Mutating a minibinder against ComFB

The starting design was an 88-residue helical minibinder set against competence protein ComFB from Bacillales, possibly a single domain of it. All structures and binding outcomes here were computed, and none was measured.

Target sequence: MALFNAMETIVVNMFDEFSKSYELKCDCNKCKEDMLALVLNKIPPRYTSSEKGQLFIKGMYINPQLQSDVMRELMEAAIIVEHHQHHPEEV

Starting design: GEEEEEEELIEVLAENFREFMRNFRRLLEYLAKIKSPEQLERMRRHQKELWIERLEDLVSPEMVEEIVRRAGDEEFLELYREARRRRQ

Predicted starting complex, target first:
């Protein structure tokens, strides 16, 4: 079955681009997962098949409103995660 | 005709770039409390470089040049010209 949420692909790709110029205070996997979860829980999902997903993803990168919405959520997630800096490692 | 459709696409993509950058600038203003001007400048330039790559993947080189010129953004044009020199 080739059903997937295209927004996961888009958000992960945009996270990678975002992190190249936005200097994150922590780049561990837990902080990354926390950021991705925050963004994906706020962006409406777009379930699609593999071929339609490729066309949607291409159109996404020239859609200024969608680009802005995802970028806004990435920035907000980065601020939240940086402020809370929680690794539950206290003994 | 084909020329009219091409002209419309050029105008749409130039406006899409301008609209995104207006929104992105507002986001950068929000980040000014925690990022230096140099960091914000790097983020702004990076977005314009990404836009050049996206356009090059979608339309002809001649259309990309016209879109960049029509966007009316000096930094975008400088980055485009720099990218063109590296390809030659």
């Amino acid at each position: 079955m080739a059903l997937f949420n295209a927004m996961e692909t888009i958000v992960v790709n945009m996270f990678d681009e975002f992190s190249k110029s936005y200097e994150l205070k922590c780049d561990c996997n837990k902080c990354k997962e926390d950021m991705l979860a925050l963004v994906l829980n706020k962006i409406p999902p777009r379930y699609t098949s593999s071929e339609k997903g490729q066309l949607f993803i291409k159109g996404m990168y020239i859609n200024p409103q969608l680009q802005s919405d995802v970028m806004r959520e990435l920035m907000e997630a980065a601020i939240i995660v940086e402020h809370h800096q929680h690794h539950p490692e206290e003994v | 005709g084909e020329e009219e459709e091409e002209e419309e696409l050029i105008e749409v993509l130039a406006e899409n770039f301008r609209e995104f950058m207006r929104n992105f600038r507002r986001l950068l203003e929000y980040l000014a409390k925690i990022k230096s001007p140099e960091q914000l400048e790097r983020m702004r330039r990076h977005q314009k470089e990404l836009w050049i790559e996206r356009l090059e993947d979608l339309v002809s080189p001649e259309m990309v040049e016209e879109i960049v010129r029509r966007a009316g953004d000096e930094e975008f044009l400088e980055l485009y010209r720099e990218a063109r020199r590296r390809r030659q």

The binder's first helix ran along the target from Ile62 and Pro64 to Met71 and Met75. The following loop reached the target's Tyr22, Glu23 and Ile79, and the second helix returned past Ser21 and Glu17 to Tyr61 and Ile62. Each candidate was made from the working design, the best so far, and compared with it. Mutations always refer to the binder.

1. The binder with E19D and L27I was predicted to underperform the working design by a wide margin. In the first helix, Glu19 had rested on the target's Pro64, and Leu27 on Met71, Arg72 and Met75. The candidate had no reliable placement on the target. Aspartate is shorter and isoleucine branches nearer the backbone, but neither mutation could be singled out.

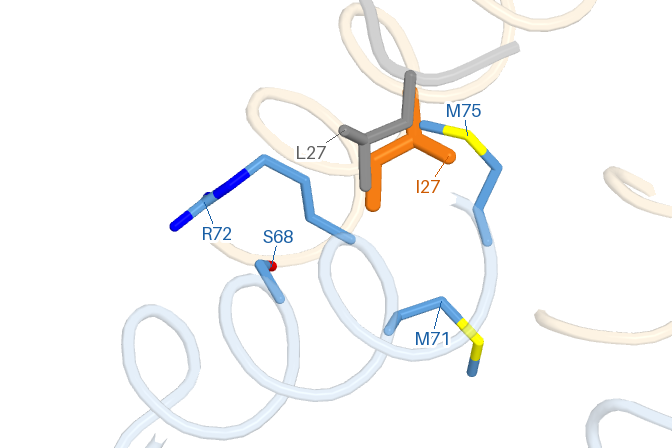
L27I beside the target's Ser68, Met71, Arg72 and Met75, with the old side chain gray, the new one orange and target residues blue. Here and below, any dashes link polar atoms that lie close in one sampled model; the text goes by what most predictions agree on, which may be fewer bonds.

2. Predicted effect on affinity, L27Y with L31D: strongly detrimental. Both first-helix leucines had covered the target's Met75, with Leu31 also touching Tyr22. No dependable complex emerged. A bulkier ring and a carboxylate may each have suited this largely nonpolar surface poorly.

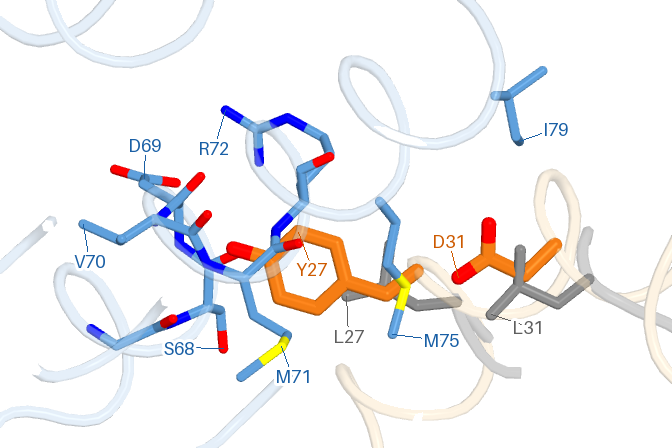
L27Y and L31D, laid onto the earlier design's pose, near the target's Met71, Arg72, Met75 and Ile79.

3. R54K seemed to leave predicted affinity intact. Like the arginine, this second-helix lysine formed a salt bridge with the target's Glu17 and leaned against Tyr61, so either long, positive side chain apparently served. Contacts lapsed elsewhere, including binder Trp51 with target Ile62, at no evident cost. Arg54 stayed.

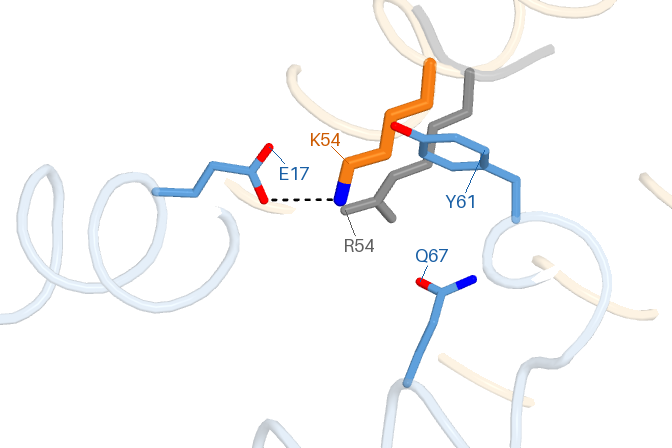
R54K with the target's Glu17, Tyr61 and Gln67.

4. Q39K was computed to be highly unfavorable for binding. Gln39, in the second helix, had hydrogen-bonded to the target's Glu23, and with lysine the binder's position became uncertain. The old contact did not explain this, since lysine might have been expected to pair with a glutamate.

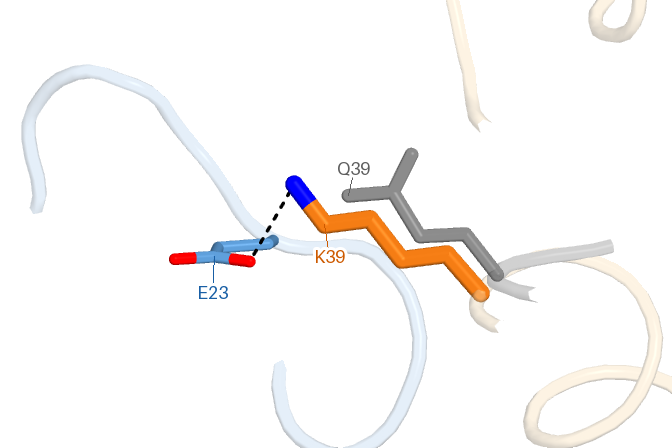
Q39K beside the target's Glu23.

5. With F24V and R42N, predicted affinity fell far below that of the working design. Phe24 in the first helix had lain against the target's Met71 and Met75, while Arg42 in the second had formed a salt bridge with Glu23. No convincing pose was found. Losing the aromatic surface, the charge pair or both could have been responsible.

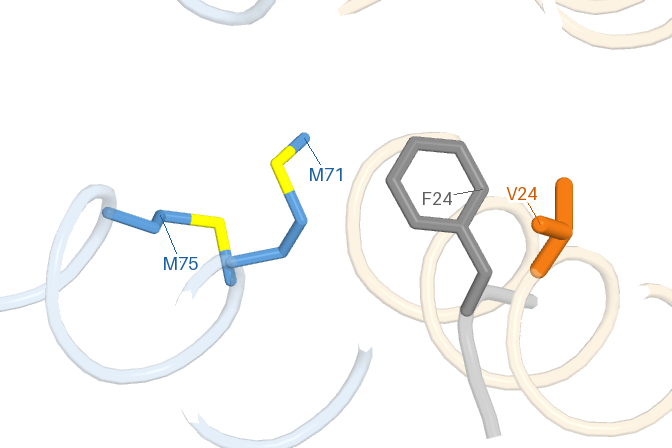
F24V facing the target's Met71 and Met75.

6. Once N23S was made, the modelled interaction was severely undermined. Asn23, in the first helix, had touched the target's Ser68 and hydrogen-bonded to it, whereas the candidate could not be placed with confidence. Serine is also polar, but was perhaps too short to reach the same partner.

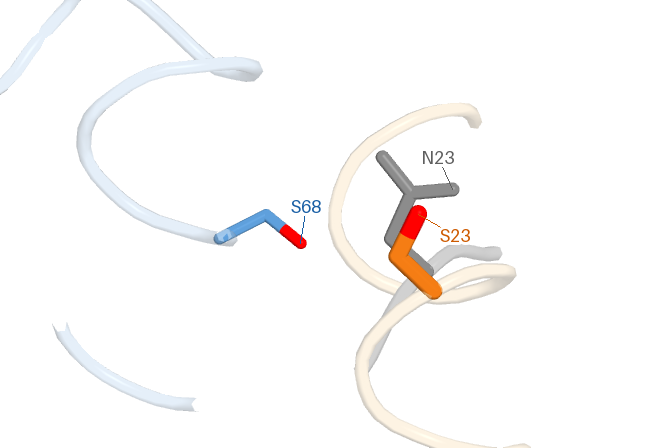
N23S opposite the target's Ser68.

7. The binder with E19N and Q47K was expected to fall well short of the working design. Glu19 had met the target's Pro64, and Gln47 in the second helix had only grazed Met71. The pose became unreliable. Shortening residue 19 or bringing a charge near the methionine might have mattered, but the effects were not separable.

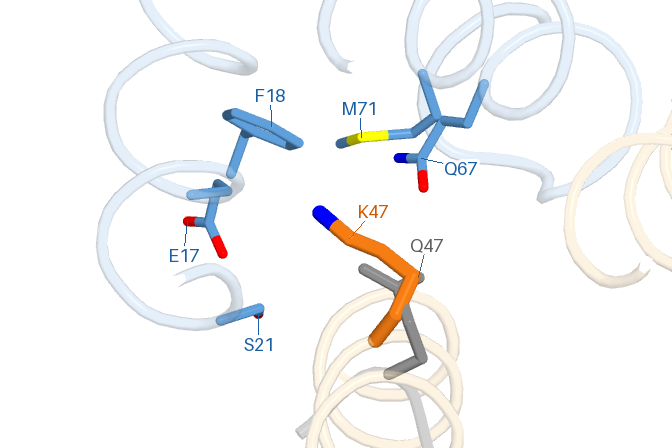
Q47K among the target's Glu17, Phe18, Ser21, Gln67 and Met71.

8. The computed effect of R25D on affinity was beneficial. Neither arginine nor aspartate at this first-helix position kept steady contact with the target, so the contacts did not explain the gain. Reversing the charge may have acted indirectly, through the binder's own electrostatics. This candidate became the working design.

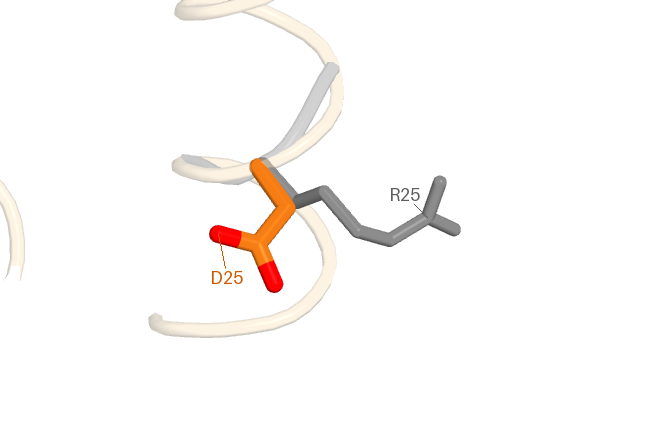
R25D, with no target residue close enough to be drawn.

9. F24L appeared to diminish predicted affinity sharply. The contact of Phe24 with the target's Met71 and Met75 gave way to a complex with no trustworthy pose. Because this mutation came alone and leucine is still hydrophobic, it suggested that the methionines needed the reach and broad face of the ring.

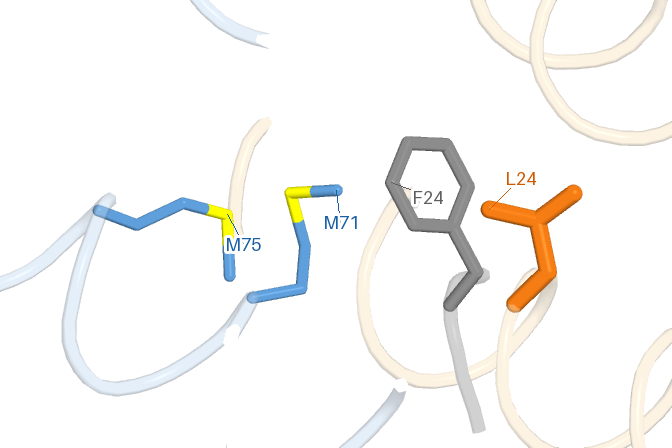
F24L next to the target's Met71 and Met75.

10. L50V with L55F, both in the second helix, was modelled as favorable for binding. Val50 kept the leucine's contact with the target's Glu17. Leu55 had made no lasting contact, but Phe55 reached Ile62. Binder Arg54 also gained a hydrogen bond to the backbone of target Tyr61, while binder His46 lost a contact with Glu17 and a hydrogen bond to Ser21. Extra nonpolar cover for Ile62 was a plausible reason, though neither mutation was tried alone. Both joined R25D in the working design.

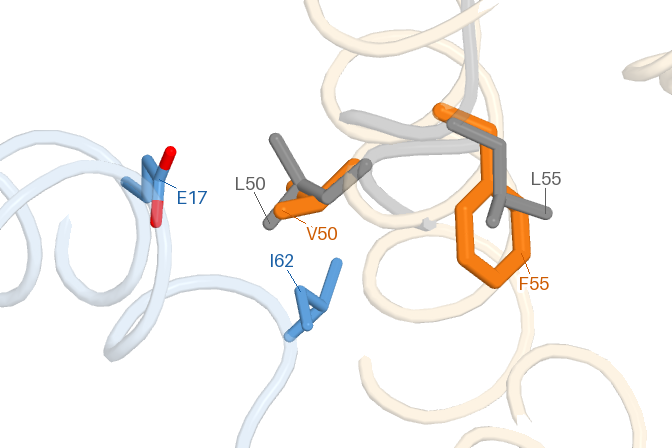
L50V and L55F with the target's Glu17 and Ile62.

11. For E19V with F24L, predicted affinity was greatly lowered. Val19 still touched the target's Pro64, but Leu24 no longer held Met71 or Met75. Binder Leu13 left Ile62, and binder Phe20 left Pro64 and Ser68. New contacts, including a salt bridge from binder Asp57 to target Lys58, did not compensate. The first helix seemed to have loosened, consistent with the earlier result for F24L alone.

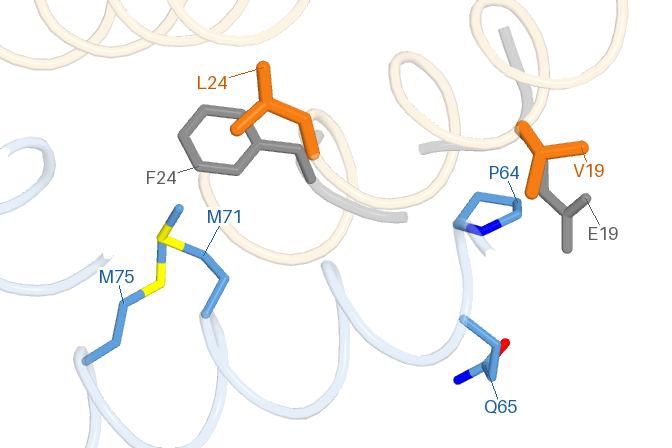
E19V and F24L near the target's Pro64, Gln65, Met71 and Met75.

12. Once L28Q and Q39E were made, the predicted interaction was much weakened. In the working design, first-helix Leu28 only brushed the target's Met75, and Gln39 by now only brushed Glu23. The candidate lacked a credible pose. Glu39 may have repelled Glu23, or the polar Gln28 may have disturbed the binder's own packing.

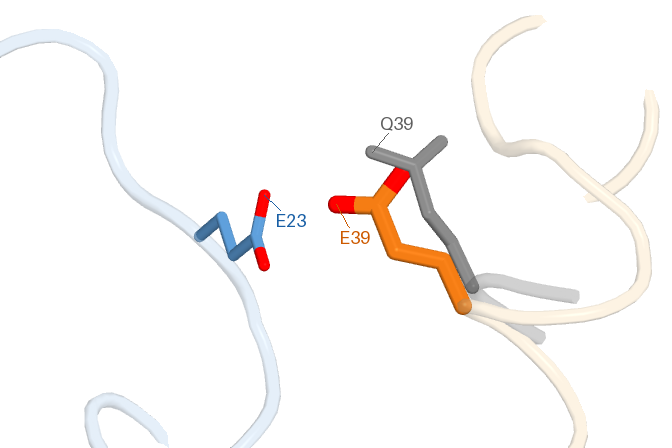
Q39E, laid onto the earlier design's pose, beside the target's Glu23.

13. The binder with F24A and L27I was predicted to bind far less well than the working design. Both original residues had shared the target's Met71 and Met75, and no well-defined complex formed without them. Since even leucine had been a poor substitute for Phe24, alanine could have accounted for the loss, leaving the role of Ile27 unclear.

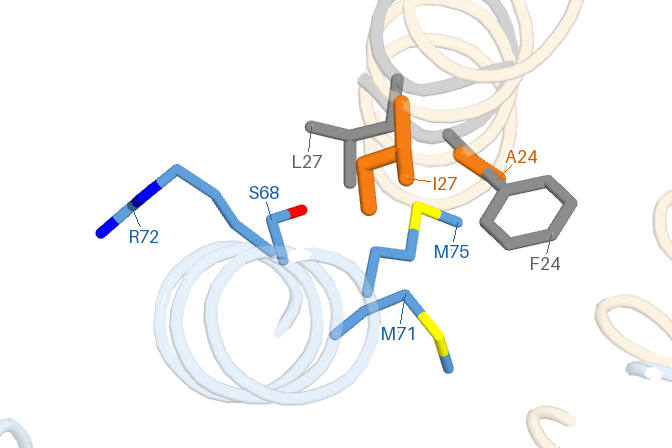
L27I and F24A, laid onto the earlier design's pose, by the target's Ser68, Met71, Arg72 and Met75.

14. No effect on affinity was expected from N16A with R69K. In the first helix, Ala16 stayed against the target's Pro64 but gave up the asparagine's hydrogen bond to the backbone of Ile62, which therefore looked dispensable. Residue 69, in the binder's third helix, had no regular target contact before or after. Neither mutation was kept.

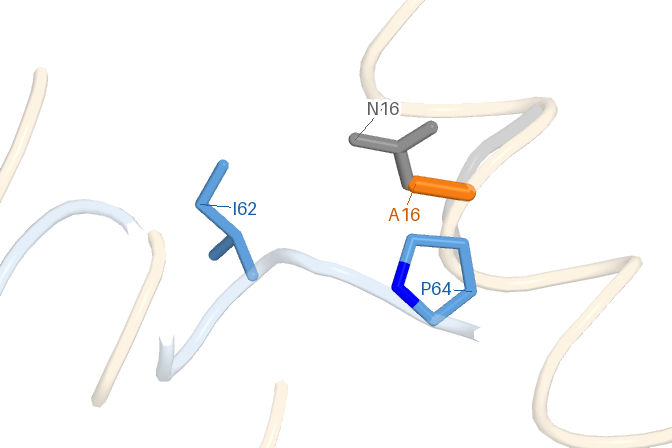
N16A near the target's Ile62 and Pro64.

15. F20W with L58N seemed to reduce computed affinity greatly. In the first helix, Trp20 retained the target's Gln67 and Ser68 but traded Pro64 for Met71. In the second, Asn58 left the leucine's partner, Ile62, to touch the target's Lys58 and hydrogen-bond to Tyr61. The new contacts apparently did not repay the lost nonpolar ones, though either mutation could have been the cause.

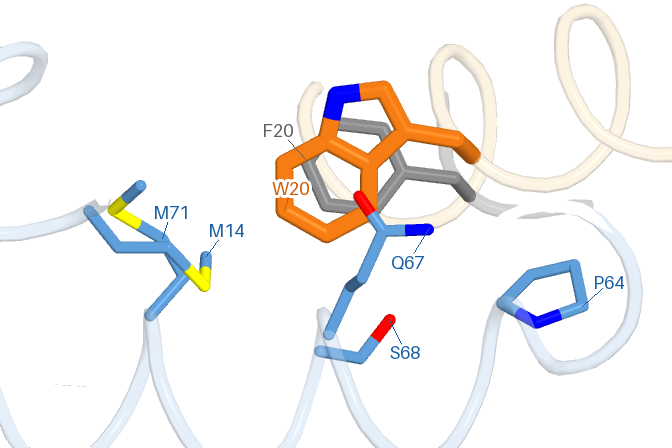
F20W among the target's Met14, Pro64, Gln67, Ser68 and Met71.

16. K35N was predicted to be very unfavorable for binding. From the loop, Lys35 had lain along the target's Tyr22 and hydrogen-bonded to the backbone of Glu23. Asn35 lost that bond and scarcely reached the ring, and binder Phe55 also came away from Ile62. Lysine's length probably let it serve both partners at once.

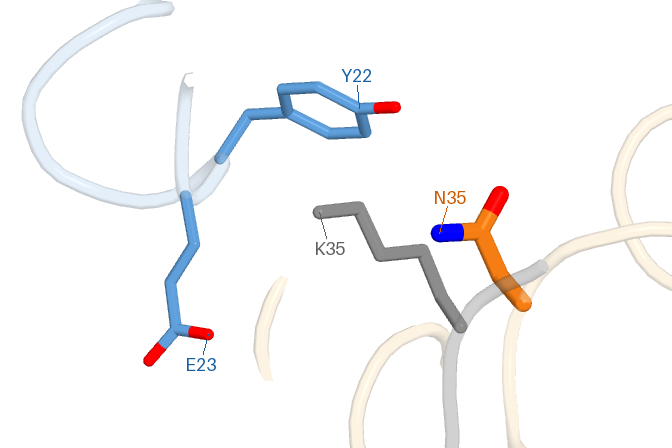
K35N with the target's Tyr22 and Glu23.

17. With L27I and I34F, predicted affinity was neither raised nor lowered. Ile27 kept the target's Met71, Arg72 and Met75, while Phe34 in the loop kept Ile79 and added His83. Isoleucine thus fitted here, hinting that its companion mutations had driven the earlier losses, although a cost offset by Phe34 remained possible. The working design was unchanged.

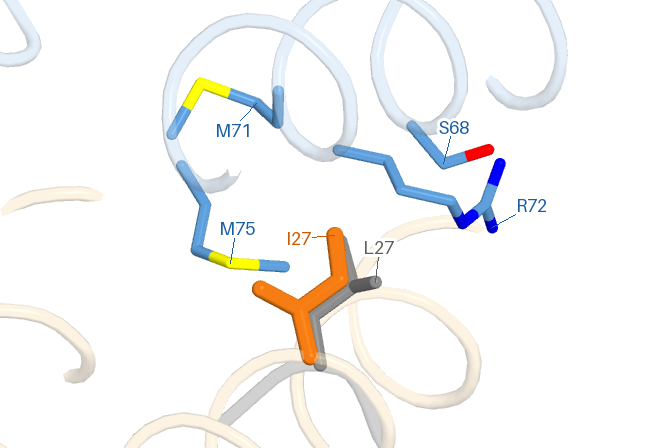
L27I against the target's Ser68, Met71, Arg72 and Met75.

18. Once N16I was made, the modelled interaction was heavily undermined. Ile16 touched the target's Pro64 without the hydrogen bond to Ile62, just as the tolerated alanine had. This time, however, binder Leu13 lost Ile62, and binder Phe20 lost Pro64 and Ser68. The likelier cause was therefore branched bulk pushing the first helix away.

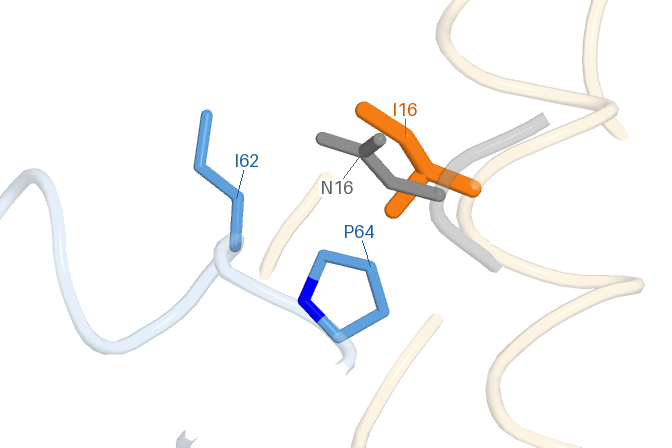
N16I beside the target's Ile62 and Pro64.

19. The binder with Q39H was predicted to match the working design. Where glutamine had made only glancing contact with the target's Glu23, histidine hydrogen-bonded to the backbone of Ser21 and Glu23 and nestled against Tyr22 and Glu23. Binder Leu31 also gained Ile79. The added contacts brought no evident benefit, and Gln39 stayed. Alongside the lysine and glutamate candidates, this suggested a preference for a mostly uncharged polar residue.

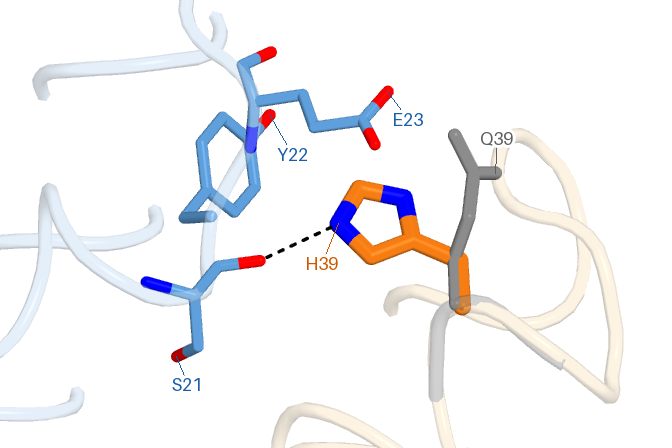
Q39H with the target's Ser21, Tyr22 and Glu23.

The best design overall was candidate 10, carrying R25D, L50V and L55F. It was predicted to bind far better than the starting design, with a confidently modelled interface.

Final design: GEEEEEEELIEVLAENFREFMRNFDRLLEYLAKIKSPEQLERMRRHQKEVWIERFEDLVSPEMVEEIVRRAGDEEFLELYREARRRRQ

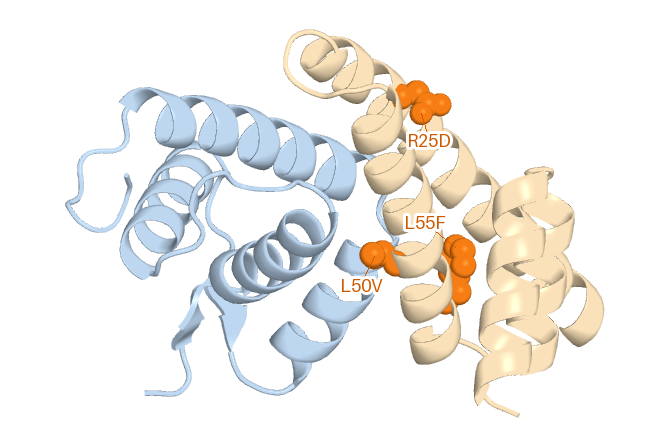
The final complex, with the target pale blue, the binder pale orange and the side chains that differ from the start as orange spheres.

The predictions favored nonpolar cover for two parts of ComFB. Around the target's Met71 and Met75, they called for the binder's aromatic Phe24, flanked by aliphatic residues at 27 and 31. Around the target's Ile62 and Pro64, they favored binder Leu13, Phe20, Trp51, Phe55 and Leu58, with a compact asparagine or alanine at 16. The gain with Phe55 was seen only together with Val50.

Among polar contacts, they favored side chains with enough reach: binder Asn23 for target Ser68, binder Lys35 for Tyr22 and the Glu23 backbone, and arginine or lysine at 54 for Glu17 and Tyr61. Binder Arg42 paired with Glu23 but was never changed alone. Glutamine or histidine suited position 39, and aspartate was preferred to arginine at 25, off the interface.

The changes to avoid, on these predictions, were shrinking the binder's Phe24, shortening Asn23 or Lys35, putting branched bulk at 16 and placing lysine at 39. Glutamate at 39 and polar replacements for Leu28, Leu31 or Leu58 were also disfavored, though only in paired mutations.